The target was a putative lumazine-binding protein from Cellvibrionales, possibly a single domain of it. The binding site covered one face of a helix, the neighbouring strand with the loop leading into it, and the C-terminal tail.

Target sequence: MAAQKLQHFSDHLEIQSVLNLYASAIDKRQWSQLEQVFTPDAVANFIGIGQFDGRQAITDLISSVLCQCAATQHLLGNYEIQVNGDEAHTTCYLSAMHAGLGDYEGKTLTVWGEYTDKLVRTPEGWRITHRQLDSIFAQGDIGLNA

The starting binder was an antibody Fv: VH: QVQLQESGPGLVKPSETLSLTCTVSGFGVGLNFLHWVRQAPGKGLEWLGVIFYNGVRYYNTPFTSRLTISVDTSKNQFSLKLSSVTAADTAVYYCARITLRFDAHWGQGTLVTVSS VL: EIVLTQSPDFQSVTPKEKVTITCRASQSVGEDLHWYQQKPDQSPKLLIKHASTLASGIPSRFSGSGSGTDFTLTINSLEAEDAATYYCQQSFSFLSTFGQGTKLEIK

The two are predicted to dock like this:
């Protein structure tokens, strides 16, 4: 009873840490840290863009976009985490600021959205197996959509 | 305004390498997904491949052994090389800039004929 | 590979009529399906993006609908200048594909 409740709270904290690591890793351009976020065969669906099969394809997409930006900040919140044994389902909100480069210096693009994720417990910790991003609203222009 | 222009030899001999350049203006070549598409005379559009800002490339499966797409950010150019060409590679070749949210800008196209 | 099949391959049409062209995907592409118009000796011109969103500068007589596997391009009150070949394209995968095309001619 007490050990099961402790494991449940520990799982929630670890899962939230995986979600946060995604955001900090991509903002710091620490691409190898995504090995601690996604399983190798993870699938991501970026609604309005496409589906990306495998951690490498997900990394290829994200790095190609963020390398065109100066500073970025992906803030997450309103986590909803449901753990069932060795599987988990989560939602959280995203607010992502992207600063422009070159001709767009001093300008920003902000995206508001929601992540819907599935995770599994692995021998090395929790990892995302499926990610969906639904972009709810965006404001600004830094040349990524022109 | 965004503009793309294909250039290169209009005639290529069989077994040689087809080489084309796309010169872009109104945006830097490293900021977008850059595509090559071709259209054989009287036929439909055939997607060849894409290059990402960070140099990642995806090629249509039949072309993986013959196709190279590259980018030169200092010249705002990207290029296509197709090796071991045959008459079947005769087509109008288009370069295109397509954003993540699918704003599409196409070059005017250039005809390449593969003939002895 | 995601195959896109258009119908019809060819249609002879009268000005002012409503024209419907379909595109069927071999698997779901969500709403990541786009429509182009191509006139002879010209590059393709984007008409509709993401199934139903009109591209900038495109007349409102063009519209699109559908999701998943079945998509429709509609031209309400055809104009003579709409004689062209129309293509669908999916961007759901990095390995993008086009439909085979639908040629519209004016009677």
């Amino acid at each position: 009873m007490a050990a099961q409740k402790l494991q449940h709270f520990s799982d929630h904290l670890e899962i939230q840490s995986v979600l946060n690591l995604y955001a900090s890793a991509i903002d710091k351009r620490q691409w190898s840290q995504l090995e601690q976020v996604f399983t190798p065969d993870a699938v991501a669906n970026f609604i309005g863009i496409g589906q990306f099969d495998g951690r490498q394809a997900i990394t290829d997409l994200i790095s190609s976009v963020l390398c065109q930006c100066a500073a970025t900040q992906h803030l997450l919140g309103n986590y909803e985490i449901q753990v069932n044994g060795d599987e988990a389902h989560t939602t959280c909100y995203l607010s992502a600021m992207h600063a422009g480069l070159g001709d767009y210096e001093g300008k920003t693009l902000t995206v508001w959205g929601e992540y819907t994720d599935k995770l599994v417990r692995t021998p090395e910790g929790w990892r995302i197996t499926h990610r969906q991003l639904d972009s709810i609203f965006a404001q600004g222009d830094i040349g990524l959509n022109a | 305004q965004v503009q793309l222009q294909e250039s290169g030899p209009g005639l290529v001999k069989p077994s040689e390498t087809l080489s084309l350049t796309c010169t872009v203006s109104g945006f830097g070549v490293g900021l977008n997904f850059l595509h090559w598409v071709r259209q054989a005379p009287g036929k439909g559009l055939e997607w060849l491949g894409v290059i990402f800002y960070n140099g990642v490339r995806y090629y249509n499966t039949p072309f993986t052994s013959r196709l190279t797409i590259s980018v030169d950010t200092s010249k705002n150019q990207f290029s296509l090389k197709l090796s071991s060409v045959t008459a079947a590679d005769t087509a109008v070749y288009y370069c295109a800039r397509i954003t993540l949210r699918f704003d599409a800008h196409w070059g005017q196209g250039t005809l390449v004929t593969v003939s002895s | 590979e995601i195959v896109l099949t258009q119908s019809p391959d060819f249609q002879s049409v009268t000005p002012k009529e409503k024209v419907t062209i379909t595109c069927r995907a071999s698997q779901s592409v969500g709403e990541d399906l786009h429509w182009y118009q191509q006139k002879p000796d010209q590059s393709p011109k984007l008409l509709i993006k993401h199934a139903s969103t009109l591209a900038s500068g495109i007349p409102s007589r063009f519209s699109g609908s559908g999701s998943g596997t079945d998509f429709t391009l509609t031209i309400n009150s055809l104009e003579a200048e709409d004689a062209a070949t129309y293509y669908c394209q999916q961007s759901f995968s990095f390995l993008s594909t086009f439909g085979q095309g639908t040629k519209l001619e004016i009677k």

Nothing was measured in a lab: every structure and outcome came from computational prediction. Numbering is sequential along each chain, with H: and L: marking the binder's heavy and light chains and target residues left unprefixed.

Initially, CDR-H1 and CDR-H2 lay along the helix from D60 to Q68, CDR-H3 reached I49 and the tail, and the light chain mainly covered G48 to F52. Each trial edited the best design so far, the baseline, and was compared with it.

Trial 1, H:L100I in CDR-H3, was predicted to diminish binding sharply. The leucine had rested against I49, and with isoleucine the complex could not be placed reliably. Since both are equally large and hydrophobic, branching nearer the backbone probably spoiled the fit.

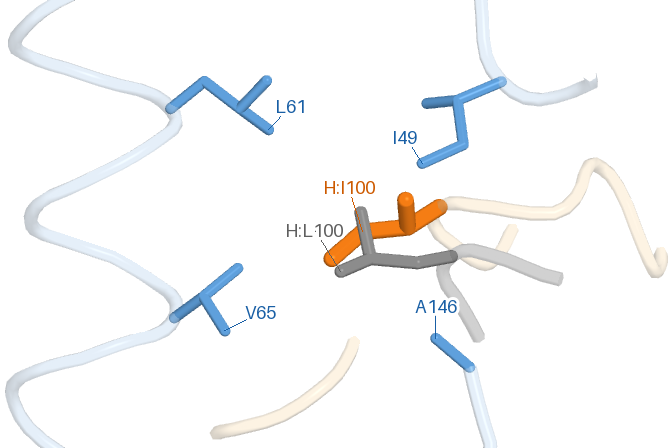
H:L100I is shown near I49, L61, V65 and A146, with the old side chain gray, the new one orange and target residues blue. Throughout, dashed lines are the polar contacts of just the one model drawn; only those that persist from model to model count as bonds in the text.

In trial 2, the adjacent edit H:R101H was also predicted to diminish binding greatly. Arginine had only grazed I47, G48, I49, S135 and N145, yet histidine left no dependable binding mode. Such light contacts did not explain so large a loss.

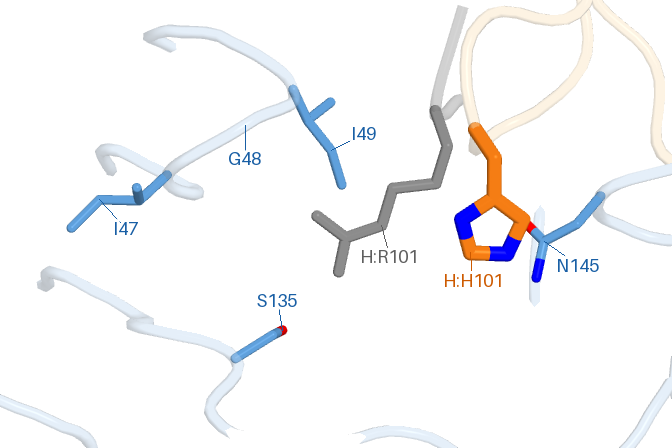
H:R101H is overlaid on the earlier pose beside I47, G48, I49, S135 and N145.

Trial 3 made H:V56S in CDR-H2, which was predicted to boost binding and became the baseline. Valine had simply leaned on D60, whereas serine kept that contact and added a hydrogen bond. A hydroxyl plausibly suited the carboxylate better than a methyl group did. Nearby, H:F52 shifted from S64 to target F52 and L61, and H:F33 settled against S64, while the light chain lost some packing on G48 and L61.

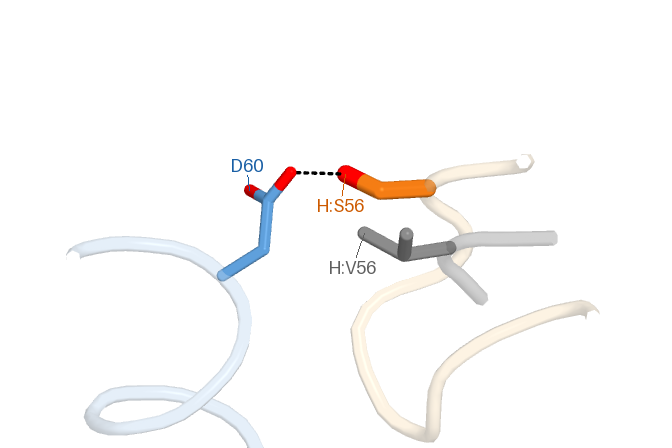
H:V56S is shown with target D60.

L:S93L in CDR-L3, trial 4, was predicted to diminish binding. Serine had brushed Q51, and leucine instead pressed against target F52. H:L100 moved from I49 and L61 to V65, H:F102 met I49, H:R101 formed a salt bridge with D141, and L:F92 lost its backbone hydrogen bond to Q51. The new contacts apparently did not repay those surrendered.

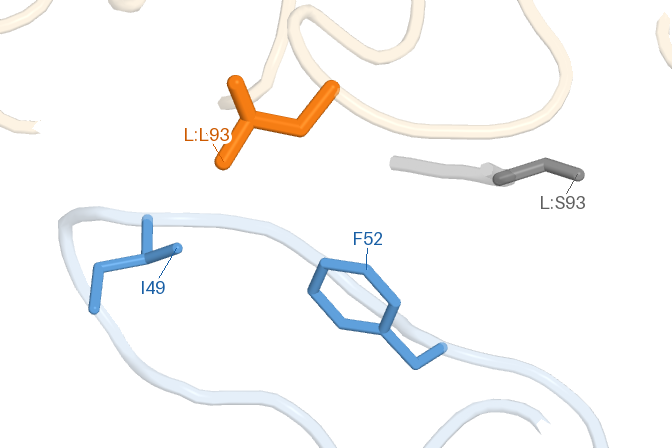
L:S93L is shown near target I49 and F52, with the old binder overlaid on the new pose.

Trial 5, L:D32E in CDR-L1, left predicted binding essentially unchanged and was not kept. Aspartate had skimmed G48, I49 and G50. The longer glutamate packed against G48 and I49 and hydrogen-bonded to the G48 backbone, but L:H50 lost its own bond there, suggesting an even trade.

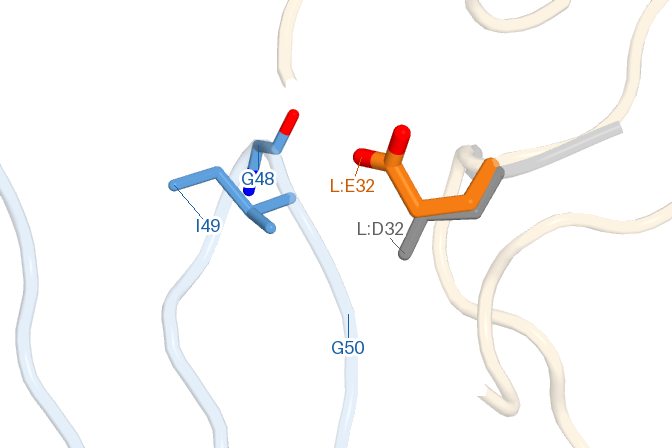
L:D32E is shown beside G48, I49 and G50.

Nor did H:N54G in CDR-H2, trial 6, shift predicted binding, so the baseline stood. Asparagine had hydrogen-bonded to D60 and S63, while glycine made no lasting contact. Those bonds may have been worth little more than bonds to water.

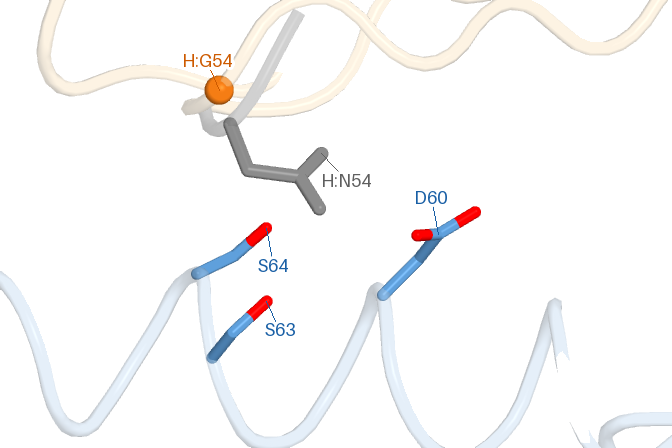
H:N54G is shown with D60, S63 and S64.

In trial 7, H:R97N at the base of CDR-H3 was predicted to be neutral and was not carried forward. Arginine's hydrogen bond to N145 disappeared, and the shorter asparagine found no regular partner. Elsewhere, H:N54 gained a bond to S64 and some helix packing was lost. The link to the tail seemed dispensable.

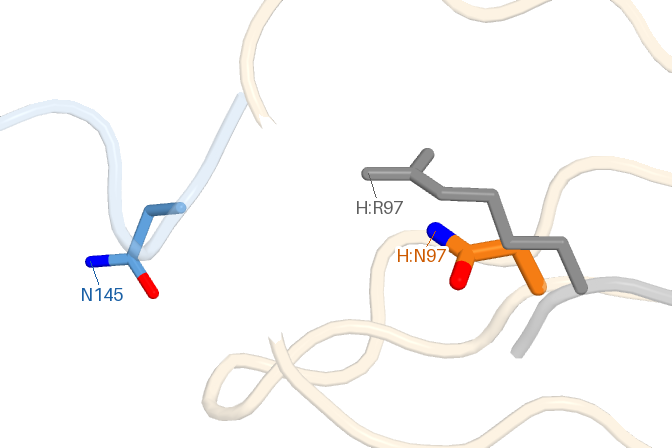
H:R97N is shown with target N145.

Trial 8, L:F94G in CDR-L3, was predicted to diminish binding severely. The ring had lain against target F52, D53 and A57, and without it the docking became uncertain. Glycine presumably removed needed hydrophobic surface and may also have loosened the loop.

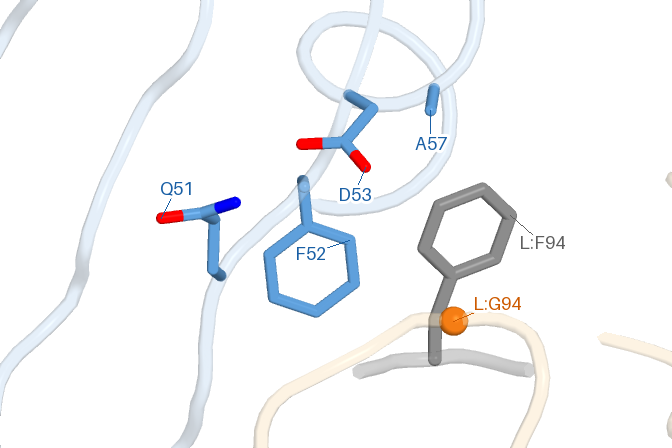
L:F94G is shown beside target Q51, F52, D53 and A57.

Predicted binding was also greatly diminished in trial 9, by H:F33D in CDR-H1. Phenylalanine had packed against S64, whereas aspartate gave no convincing complex. Losing the ring and bringing a negative charge toward a helix already carrying D60 could both have contributed.

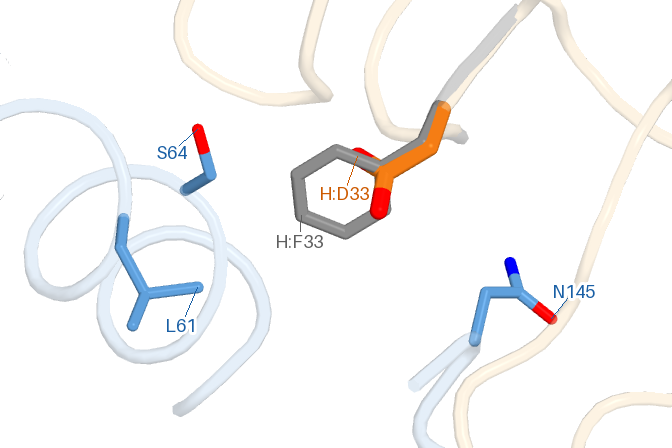
H:F33D is overlaid on the earlier pose near L61, S64 and N145.

Trial 10, H:N54F, was predicted to diminish binding steeply. Asparagine's bonds to D60 and S63 gave way to a complex with no trustworthy orientation. Because glycine had been tolerated here, the likelier cause was a bulky ring crowding the helix, rather than the missing bonds.

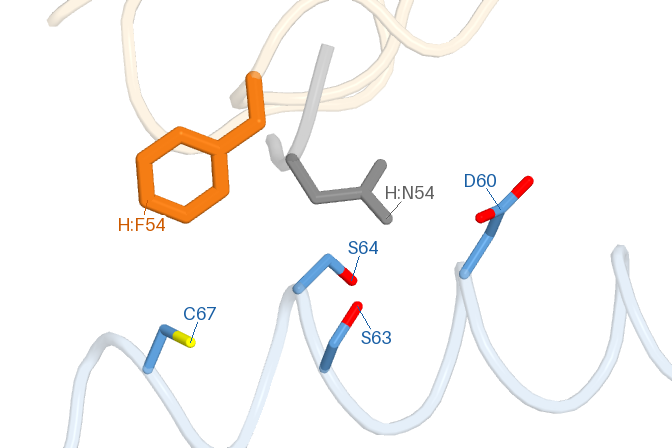
H:N54F is shown with D60, S63, S64 and C67.

In trial 11, L:F94I was predicted to boost binding, and it joined the baseline. Isoleucine held on to target F52 while giving up D53 and A57. Meanwhile H:N54 bonded to S64, H:R97 bonded to the A146 backbone, and H:L100 left L61. Taken with the glycine result, this suggested that the position needed hydrophobic contact with target F52, and that a more compact side chain let the other loops settle.

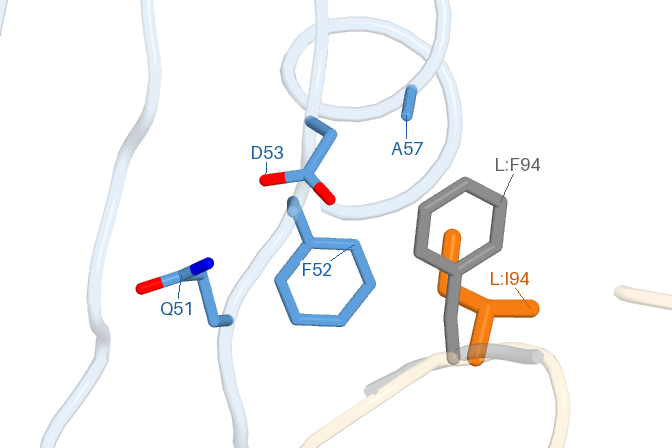
L:F94I is shown beside target Q51, F52, D53 and A57.

Trial 12 repeated L:D32E on this baseline, with no appreciable change in predicted binding. Glutamate again turned aspartate's glancing contacts into packing on G48 and I49, this time without the hydrogen bond. Closer contact alone seemed to offer little, and aspartate stayed.

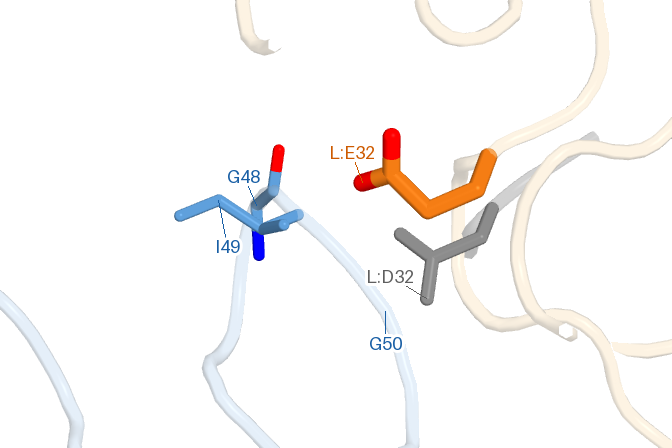
L:D32E is shown with G48, I49 and G50.

At the same position, L:D32Y in trial 13 was predicted to diminish binding. Tyrosine covered G48, I49 and G50, which aspartate had scarcely reached, and hydrogen-bonded to the G48 backbone. However, L:H50 lost its bond to G48 and H:R97 its bond to A146. The large ring may have made its contacts at the expense of the wider fit.

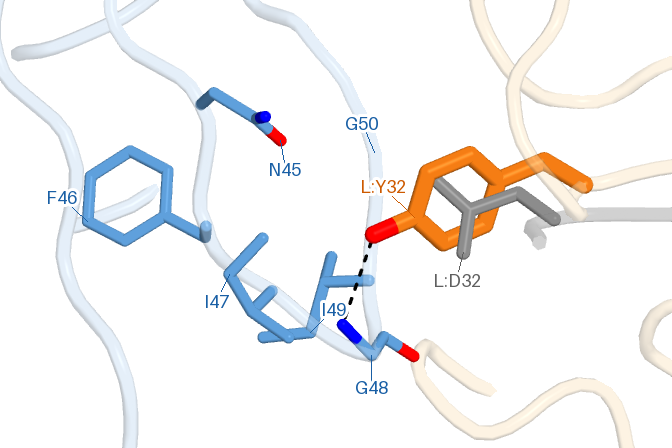
L:D32Y is shown beside the target stretch from N45 to G50.

Trial 14 introduced H:Y53P in CDR-H2, which was predicted to boost binding and was kept. Tyrosine had spanned S64, C67 and Q68, while proline touched only S64. H:L100 regained L61, but the hydrogen bonds from H:S56 to D60 and from H:R97 to A146 vanished. The contacts alone did not explain the gain, though proline may have stiffened the loop in a shape suited to the helix.

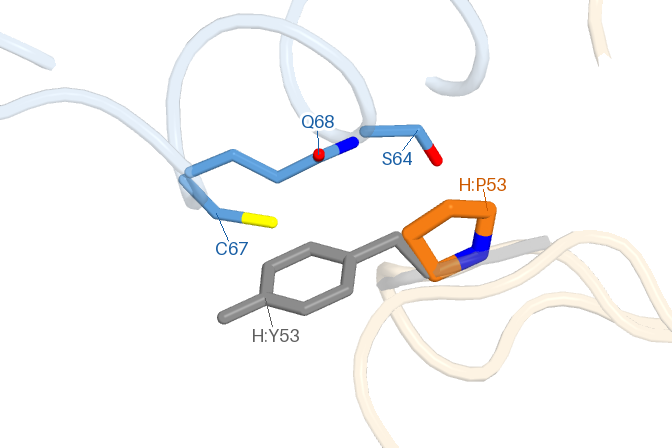
H:Y53P is shown with S64, C67 and Q68.

Predicted binding held level in trial 15 with H:D103T in CDR-H3, and the baseline remained. Neither aspartate nor threonine engaged the target consistently, so the charge there probably mattered little.

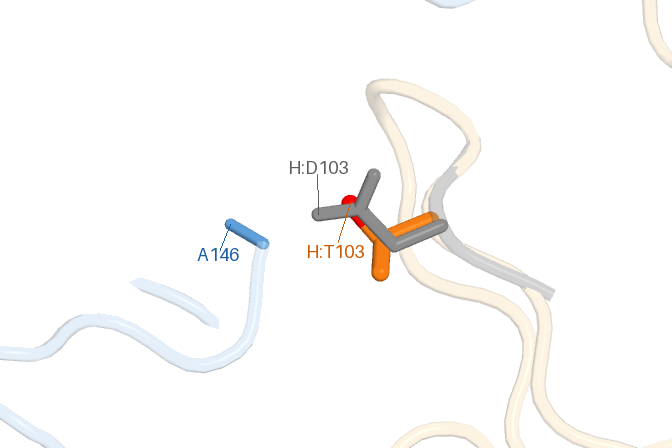
H:D103T is shown with target A146.

Trial 16, L:S93Q, likewise made no real difference to predicted binding and was dropped. Glutamine brushed Q51 as serine had, and just reached D53. Unlike leucine, this polar side chain could presumably stay in solvent without disturbing its neighbours.

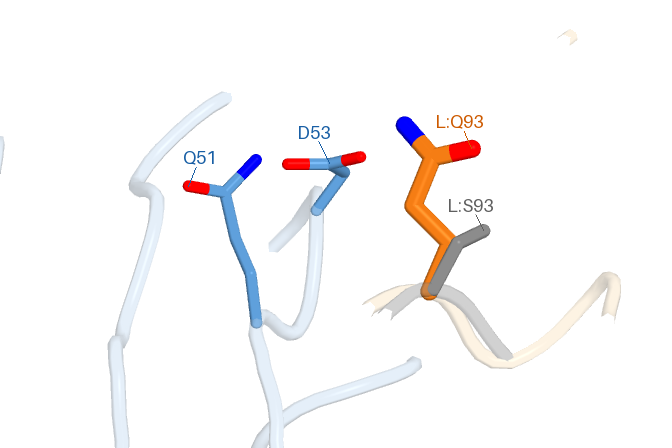
L:S93Q is shown beside Q51 and D53.

In trial 17, H:L31V in CDR-H1 was predicted to leave binding about the same and was not adopted. Valine preserved leucine's packing on Q68, and its backbone hydrogen-bonded to N145, while H:N54 and H:S56 renewed contacts with D60. Either aliphatic side chain appeared adequate.

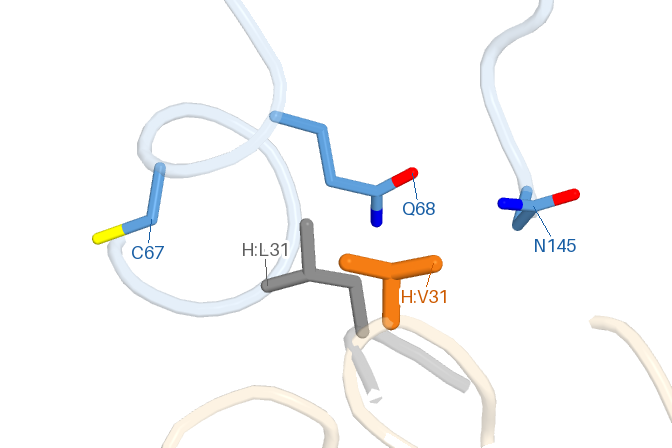
H:L31V is shown with C67, Q68 and N145.

The best design overall carried H:V56S, L:F94I and H:Y53P, which together were predicted to boost binding greatly over the start, with a confidently modelled interface.

Final sequence: VH: QVQLQESGPGLVKPSETLSLTCTVSGFGVGLNFLHWVRQAPGKGLEWLGVIFPNGSRYYNTPFTSRLTISVDTSKNQFSLKLSSVTAADTAVYYCARITLRFDAHWGQGTLVTVSS VL: EIVLTQSPDFQSVTPKEKVTITCRASQSVGEDLHWYQQKPDQSPKLLIKHASTLASGIPSRFSGSGSGTDFTLTINSLEAEDAATYYCQQSFSILSTFGQGTKLEIK

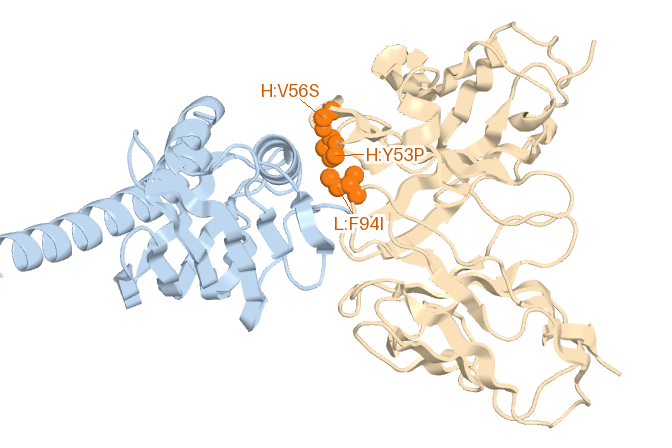
The whole final complex is shown with the target pale blue, the binder pale orange and the side chains that differ from the start as orange spheres.

Against this target, the predictions favored well-fitted hydrophobic side chains on the patch formed by I49, F52 and L61: leucine rather than isoleucine at H:100, and isoleucine over phenylalanine at L:94. Along the helix, they favored a ring at H:33, proline at H:53, a small residue at H:54 and a small polar one at H:56, facing D60. H:F52 and H:Y58 also gripped the helix, while L:H50 and L:F92 bonded to the backbone of G48 and Q51, though these positions were never varied.

The predictions argued against glycine at L:94, aspartate at H:33, histidine in place of H:R101, large rings at H:54 or L:32, and leucine at L:93, where polar residues fared better. H:31, H:97 and H:103 tolerated the substitutions tried. Added contacts were a poor guide on their own, and the favored edits all used a smaller side chain that kept hold of a central partner on the target.